# Substitutions in a minibinder against a PadR-family regulator

The target is a protein containing the N-terminal domain of a PadR transcription regulator. Its site is mainly helical, with leucines and valines bordered by glutamates and arginines.

Target sequence: MAKRRPTGFGMKYVLLLLLSFGRLHGYSIITILRELGIPGITPSPGSVYPTLKKLEEEGLVSVEKVGRRVYYKLTEKGKGYVKAEIELMMGVLDLLRELHERALRKLSASREVDEGLEEVETIVNELISRLDSILKKIKDTKNKYFEK

Starting 81-residue minibinder: MSFFFELIKMLIYAIPDGYTLEEIIEKVEKLIKEAKDPKDEGLVKYIRKALKKFKKSSKPKSSLSIIHYLLKQLLKFLDSN

The two are predicted to dock like this:
Amino acid sequence: MAKRRPTGFGMKYVLLLLLSFGRLHGYSIITILRELGIPGITPSPGSVYPTLKKLEEEGLVSVEKVGRRVYYKLTEKGKGYVKAEIELMMGVLDLLRELHERALRKLSASREVDEGLEEVETIVNELISRLDSILKKIKDTKNKYFEK
Amino acid sequence: MSFFFELIKMLIYAIPDGYTLEEIIEKVEKLIKEAKDPKDEGLVKYIRKALKKFKKSSKPKSSLSIIHYLLKQLLKFLDSN
């Protein structure tokens, strides 16, 4: 079984989503990600900082060093990227609902087709629940880590 | 197991598993190569052509953009067949 990379689609997306709420210093980012408890993501300095460095090299995140503290924030390019990725995610979820509905009507009511459609529905609901959980947890931690 | 459901399942799990754009392309190409059911031939050919068009596009690409694109192509295939 191939090993999952911590800097894949999930970590990058979550970091950018988190930073869309405001700038953070590095340890706060790790602490918040641990409190978020996202399945498949195990936040550590070894997984988070390399991803942040890559995002900086891509021009999506900027870094400011003040004494020993390193702050991370979205660049204007990063803000546009996050907005586009959120819109794509919403579009994916809409397409999955539409595919489920149309497949239900066209592929006939065999047991194999019904089981495939049930799996799609389960996965879509799980993705929506995961996104809602992430957003709720970010809102709950906002006053603790982000300045008003 | 039909190519339709195998492709949808792979695309959906690519989101939580965090696959890169390149990994998704590789997995789609593998599914196309391994498809053996003659009933899937039309869909497989359709998706192979769609993937070639995606790769040639100069538009910015991401993991979500290819997932979105291929799901849209599946929807179009259902509407025409």

All structures and binding effects here are computed, not measured, and may be mistaken. Each step makes substitutions in the binder, starting from the running best.

## Ser63Pro

Could you tell me whether Ser63Pro improves affinity for the target?

Prediction: No, affinity is steady. Ser63, in helix 4, has no lasting target contact. Proline only grazes target Phe9, while binder Leu64 picks up target Tyr13. The running best is unchanged.

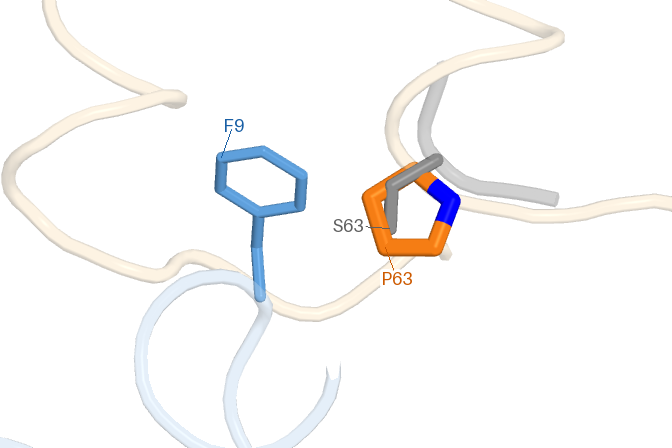
Ser63Pro near target Phe9, with the old side chain gray, the new one orange and target residues blue. Dashes in these pictures mark polar contacts in a single prediction; the description keeps to bonds found in a majority of the models.

## Lys9Trp

Is the Lys9Trp variant worse at binding than the running best?

Prediction: Yes, far worse, and it is dropped. Lys9, in helix 1, lies against target Glu119 and forms a salt bridge with it. The variant cannot be placed reliably, so lost charge pairing and added bulk are only possible causes.

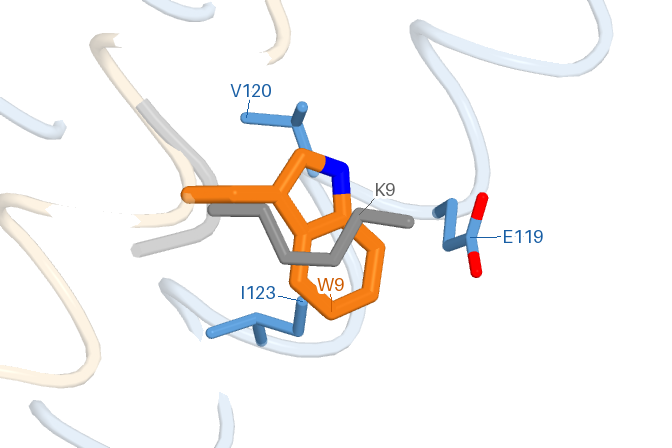
Lys9Trp with target Glu119, Val120 and Ile123.

## Tyr13Phe/Leu64Ile

If I introduce Tyr13Phe/Leu64Ile, does binding go down?

Prediction: Yes, it drops, so neither is kept. Phe13, in helix 1, retains the contact with target Ile123. Ile64 retains target Glu85, Leu88 and Met89 and adds target Tyr13. Target Leu99 trades binder Leu71 for Ile8. Isoleucine's branching may suit helix 4 less well, but the contacts single out neither substitution.

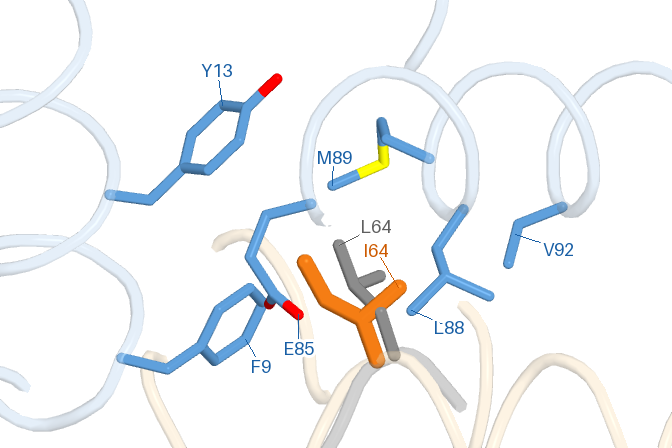
Leu64Ile with target Tyr13, Glu85, Leu88 and Met89.

## Glu23Gln

True or false: Glu23Gln would cost the binder some of its binding.

Prediction: False; binding is retained. Neither side chain holds a steady target contact from helix 2, which may be why the charge matters little here. Glu23 stays.

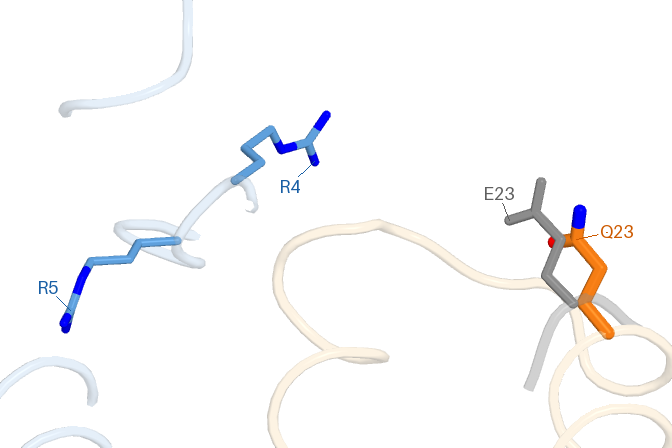
Glu23Gln near target Arg4 and Arg5.

## His68Trp/Leu75Glu

Is His68Trp/Leu75Glu a poorer binder than the running best?

Prediction: Yes, a poorer binder, and the pair is discarded. In helix 4, Trp68 covers target Leu88, Gly91, Val92 and Leu95, as histidine does. Leu75 rests on target Glu98, Leu99 and Arg102. Glu75 meets target Leu95 and Leu99 and pairs with Arg102, but sits near the like-charged Glu98. Repulsion or the larger ring could be responsible.

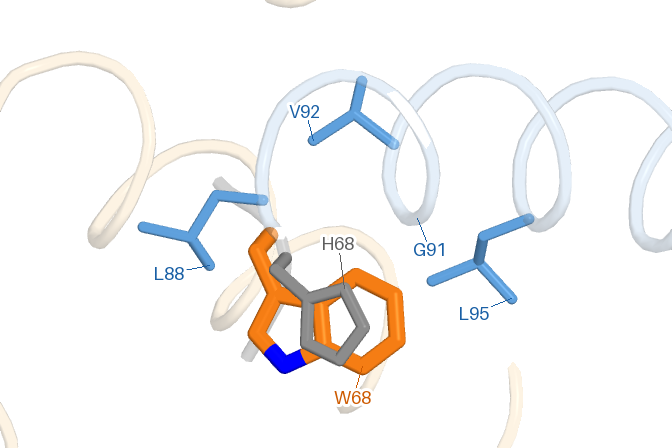
His68Trp with target Leu88, Gly91, Val92 and Leu95.

## Met1Gln

Would you tell me whether Met1Gln improves affinity?

Prediction: No, affinity is steady. Met1 brushes target Glu112, while Gln1 forms a backbone hydrogen bond with it. A bond at a flexible chain end probably adds little, and Met1 remains.

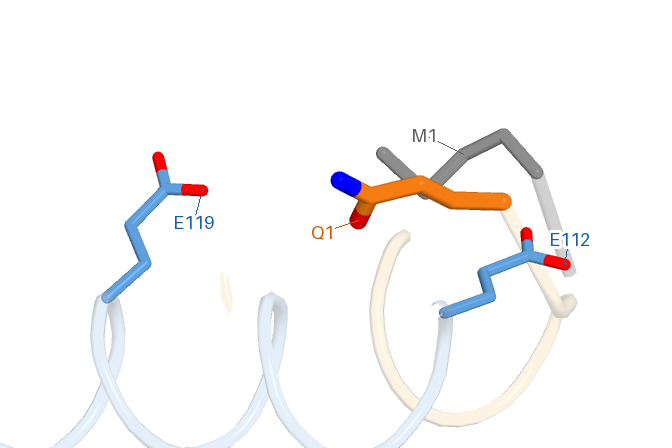
Met1Gln near target Glu112 and Glu119.

## Ile67Tyr

Does the Ile67Tyr variant bind worse than the running best?

Prediction: Yes, much worse, so isoleucine stays. Ile67, in helix 4, nestles against target Val92. With tyrosine, no trustworthy arrangement of the complex emerges. A long ring with a polar tip may not fit this hydrophobic spot.

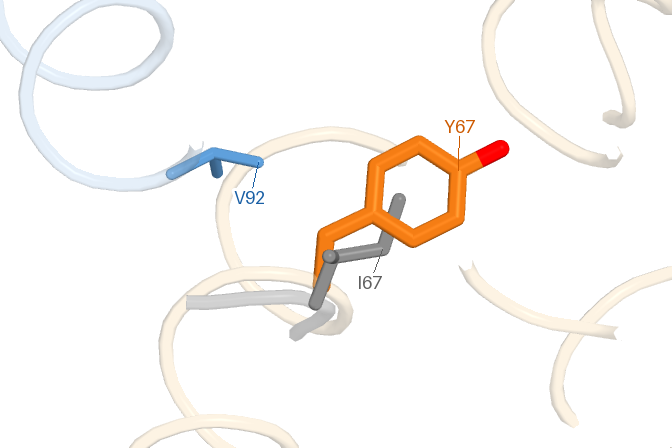
Ile67Tyr beside target Val92.

## Gly18Leu/Lys72Met

So if I introduce Gly18Leu/Lys72Met, does binding go down?

Prediction: No, it holds steady. Loop residue Gly18 has no stable contact, whereas leucine reaches target Phe9 and Gly10. In helix 4, Met72 loosens lysine's contact with target Leu95. The effects may cancel or both be small, and neither substitution is adopted.

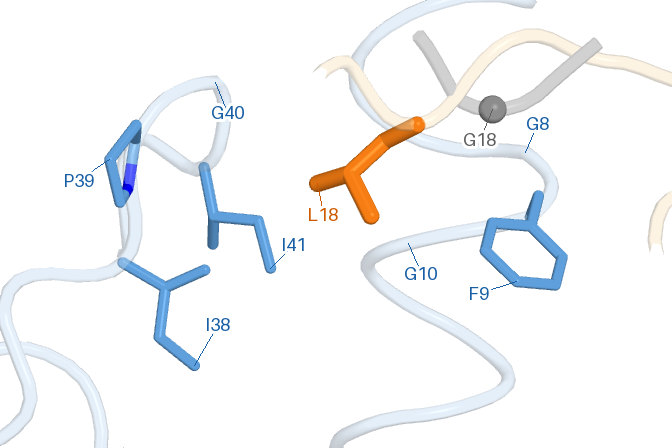
Gly18Leu with target Gly8, Phe9 and Gly10.

## Ser63Pro/Leu75Gln

True or false: Ser63Pro/Leu75Gln would cost some binding.

Prediction: False; it gains binding and becomes the running best. Pro63 has no steady contact. Gln75 keeps leucine's packing on target Leu99 and Arg102 and hydrogen-bonds to target Glu98. Binder Met1, Phe4 and Leu74 also gain target Leu107, Ala103 and Leu99, respectively.

Ser63Pro alone makes little difference, which points to Gln75, although the two could cooperate. Unlike glutamate, a neutral amide can sit between an acid and a base without repelling either.

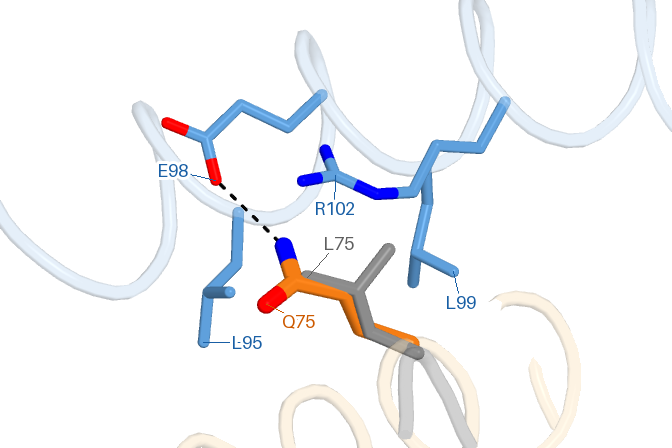
Leu75Gln with target Glu98, Leu99 and Arg102.

## Phe4Trp

Is Phe4Trp a poorer binder than the running best?

Prediction: Yes, a poorer one, and it is set aside. Phe4, in helix 1, sits on target Ala103, which tryptophan scarcely reaches. Binder Met1 loses target Leu107, Phe5 loses target Val113, and Gln75 loses packing on target Arg102. The double ring may disturb how this end of the binder settles.

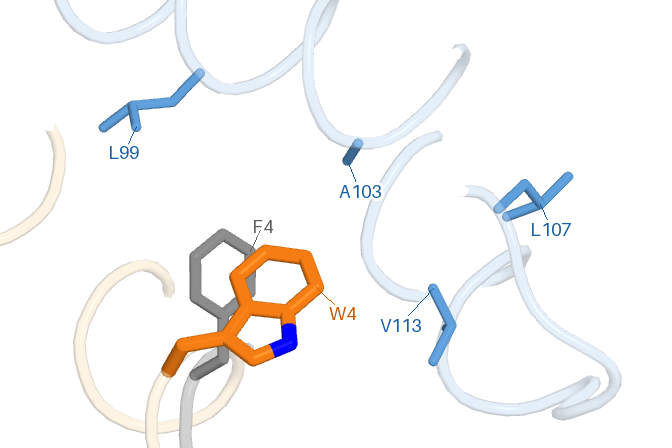
Phe4Trp with target Leu99, Ala103, Leu107 and Val113.

## Ile12His

Can you tell me whether Ile12His improves affinity?

Prediction: No, affinity drops sharply, and Ile12 stays. From helix 1, isoleucine fits among target Leu96, Ile123, Val124 and Leu127. Histidine keeps only Leu96 and Ile123, and binder Lys9 loses packing on target Glu119. A flat, polar ring seems ill suited to this oily pocket.

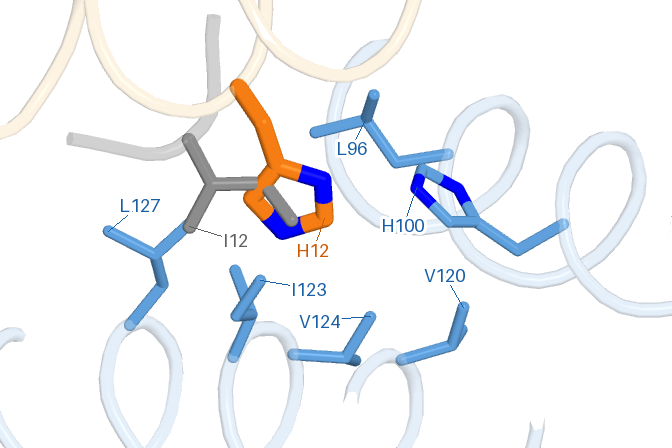
Ile12His among target Leu96, Ile123, Val124 and Leu127.

## Phe5His/Gly18Tyr

Is Phe5His/Gly18Tyr worse at binding than the running best?

Prediction: Yes, it is worse, and neither is carried forward. Phe5, in helix 1, spans target Val113, Gly116 and Leu117, but histidine keeps only Leu117. Tyr18 finds no steady partner, where glycine skims target Gly8. Lost hydrophobic packing at position 5 is a plausible cause, though the substitutions are not tested separately.

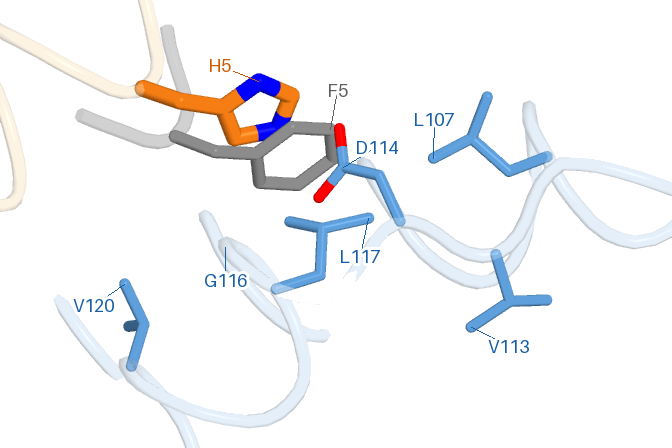
Phe5His with target Val113, Gly116 and Leu117.

## Pro60Arg

If I introduce Pro60Arg, does binding go down?

Prediction: No, it goes up, giving a new running best. Pro60, in the loop before helix 4, has no lasting contact. Arginine lies against target Tyr81 and forms a salt bridge with target Glu85. Its reach and positive charge appear to suit this acidic edge.

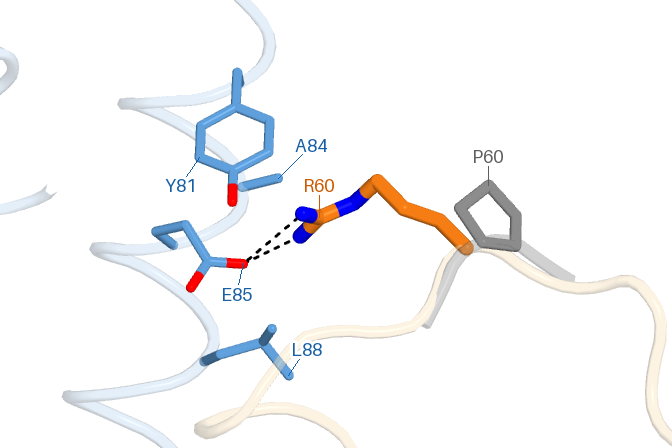
Pro60Arg with target Tyr81 and Glu85.

## Asp79Thr

True or false: Asp79Thr would cost some binding.

Prediction: True, much binding is lost, so Asp79 is retained. Near the end of helix 4, aspartate packs against target Arg102 and forms a salt bridge with it. Neutral threonine hardly meets that arginine, and binder Gln75 stops packing on it too. The charge pair probably anchors this end of the helix.

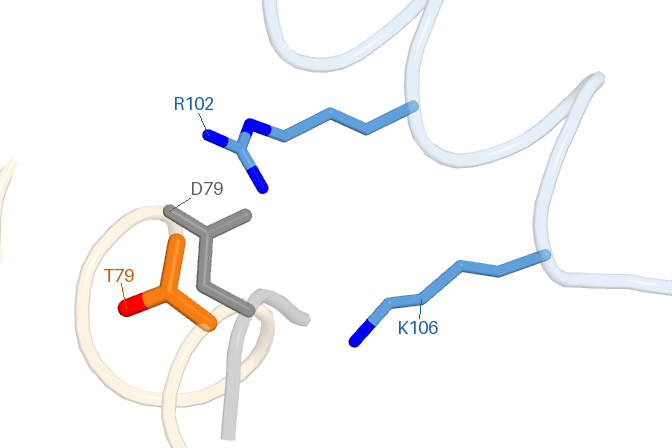
Asp79Thr near target Arg102 and Lys106.

## Pro16Met

Is Pro16Met a poorer binder than the running best?

Prediction: No, it is a better binder and becomes the running best. Pro16, at the end of helix 1, only brushes target Gly8, Phe9, Leu127 and Arg130. Methionine settles against target Glu126, Leu127 and Arg130. Binder Ile12 also gains target Leu127, though Lys9 loses packing on target Glu119. The long, flexible side chain likely extends the hydrophobic patch.

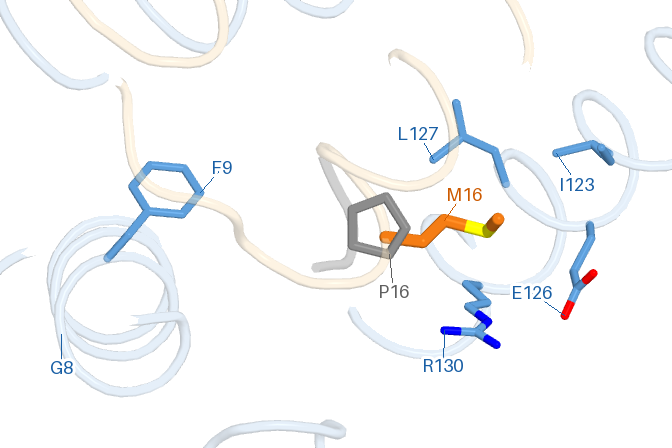
Pro16Met with target Glu126, Leu127 and Arg130.

## Ile12Trp

I'd like to know whether Ile12Trp improves affinity.

Prediction: No, affinity falls steeply, and the substitution is dropped. Tryptophan keeps target Ile123 and Leu127 but exchanges Leu96 for Glu126. The binder's N-terminal end also loses contacts with target Leu99, Leu107 and Glu112. Taken with histidine, this suggests that the pocket prefers a compact aliphatic side chain to a ring.

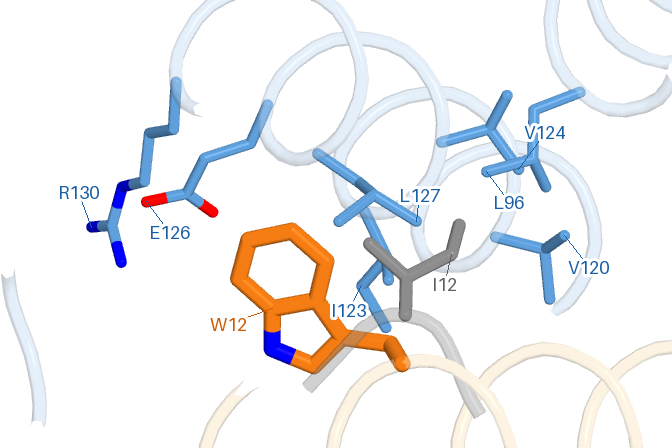
Ile12Trp with target Leu96, Ile123, Glu126 and Leu127.

## Glu23Tyr/Leu71Tyr

Is Glu23Tyr/Leu71Tyr worse at binding than the running best?

Prediction: Yes, it is worse, and the pair is not kept. Glu23 now forms a salt bridge with target Arg5, whereas tyrosine leans on target Arg4. In helix 4, Tyr71 meets target Val92, Leu95, Leu96 and Leu99, just as leucine does. Crowding there or the lost bridge might matter, although Glu23Gln is tolerated in the starting design.

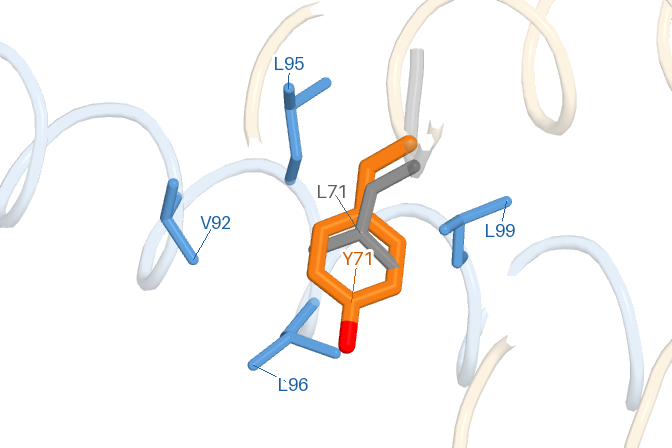
Leu71Tyr with target Val92, Leu95, Leu96 and Leu99.

## Phe4Tyr

So if I introduce Phe4Tyr, does binding go down?

Prediction: No, it holds steady. Phenylalanine's packing on target Leu99 and Ala103 fades to a light touch with tyrosine. This position seems to tolerate an added hydroxyl better than tryptophan's bulk. Phe4 stays.

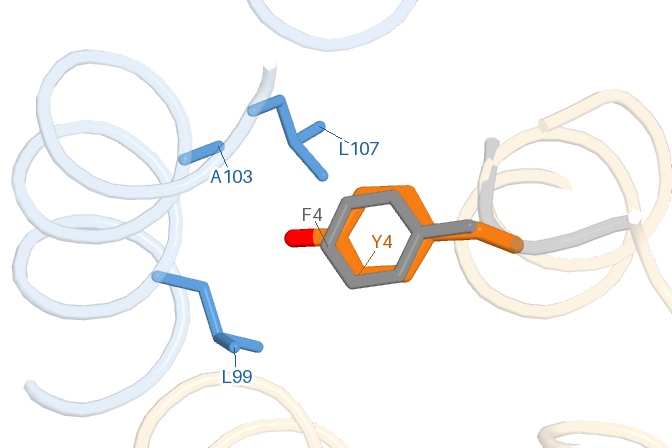
Phe4Tyr near target Leu99, Ala103 and Leu107.

## The overall best design

The best design carries Pro16Met/Pro60Arg/Ser63Pro/Leu75Gln. It is predicted to bind far better than the start, with a confidently modelled interface.

Final sequence: MSFFFELIKMLIYAIMDGYTLEEIIEKVEKLIKEAKDPKDEGLVKYIRKALKKFKKSSKRKSPLSIIHYLLKQLQKFLDSN

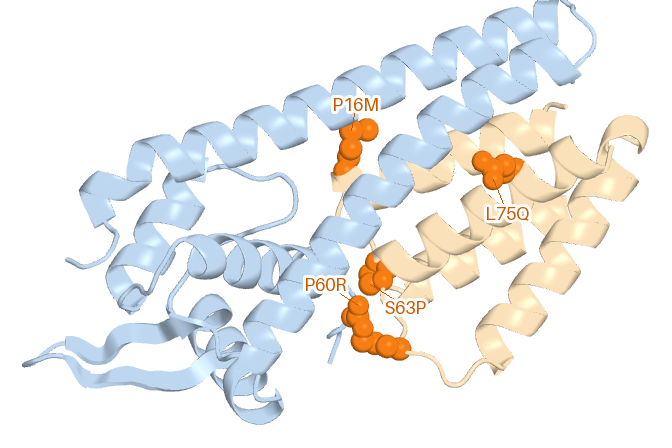
The final complex, with the target pale blue, the binder pale orange and side chains that differ from the start as orange spheres.

## What this target wants from a binder

The predictions favor a hydrophobic core supplied by helices 1 and 4. Binder Ile12 against target Leu96, Ile123 and Leu127, and binder Ile67 against target Val92, do best as compact aliphatic residues. Binder Leu64, His68 and Leu71 line the target helix from Leu88 to Leu99, and Phe5 covers target Val113 and Leu117, though these positions are varied only in pairs. Binder position 4 suits a single aromatic ring, and position 16 suits a flexible methionine reaching target Leu127.

Around that core, the predictions favor complementary polar partners: binder Lys9 for target Glu119, Arg60 for target Glu85, Asp79 for target Arg102, and probably neutral Gln75 beside target Glu98.

They disfavor rings at binder positions 12 and 67, tryptophan at 4 or 9, giving up the acid at 79 and, less certainly, placing an acid next to target Glu98. Extra contacts from positions 1 and 18 bring no clear predicted gain.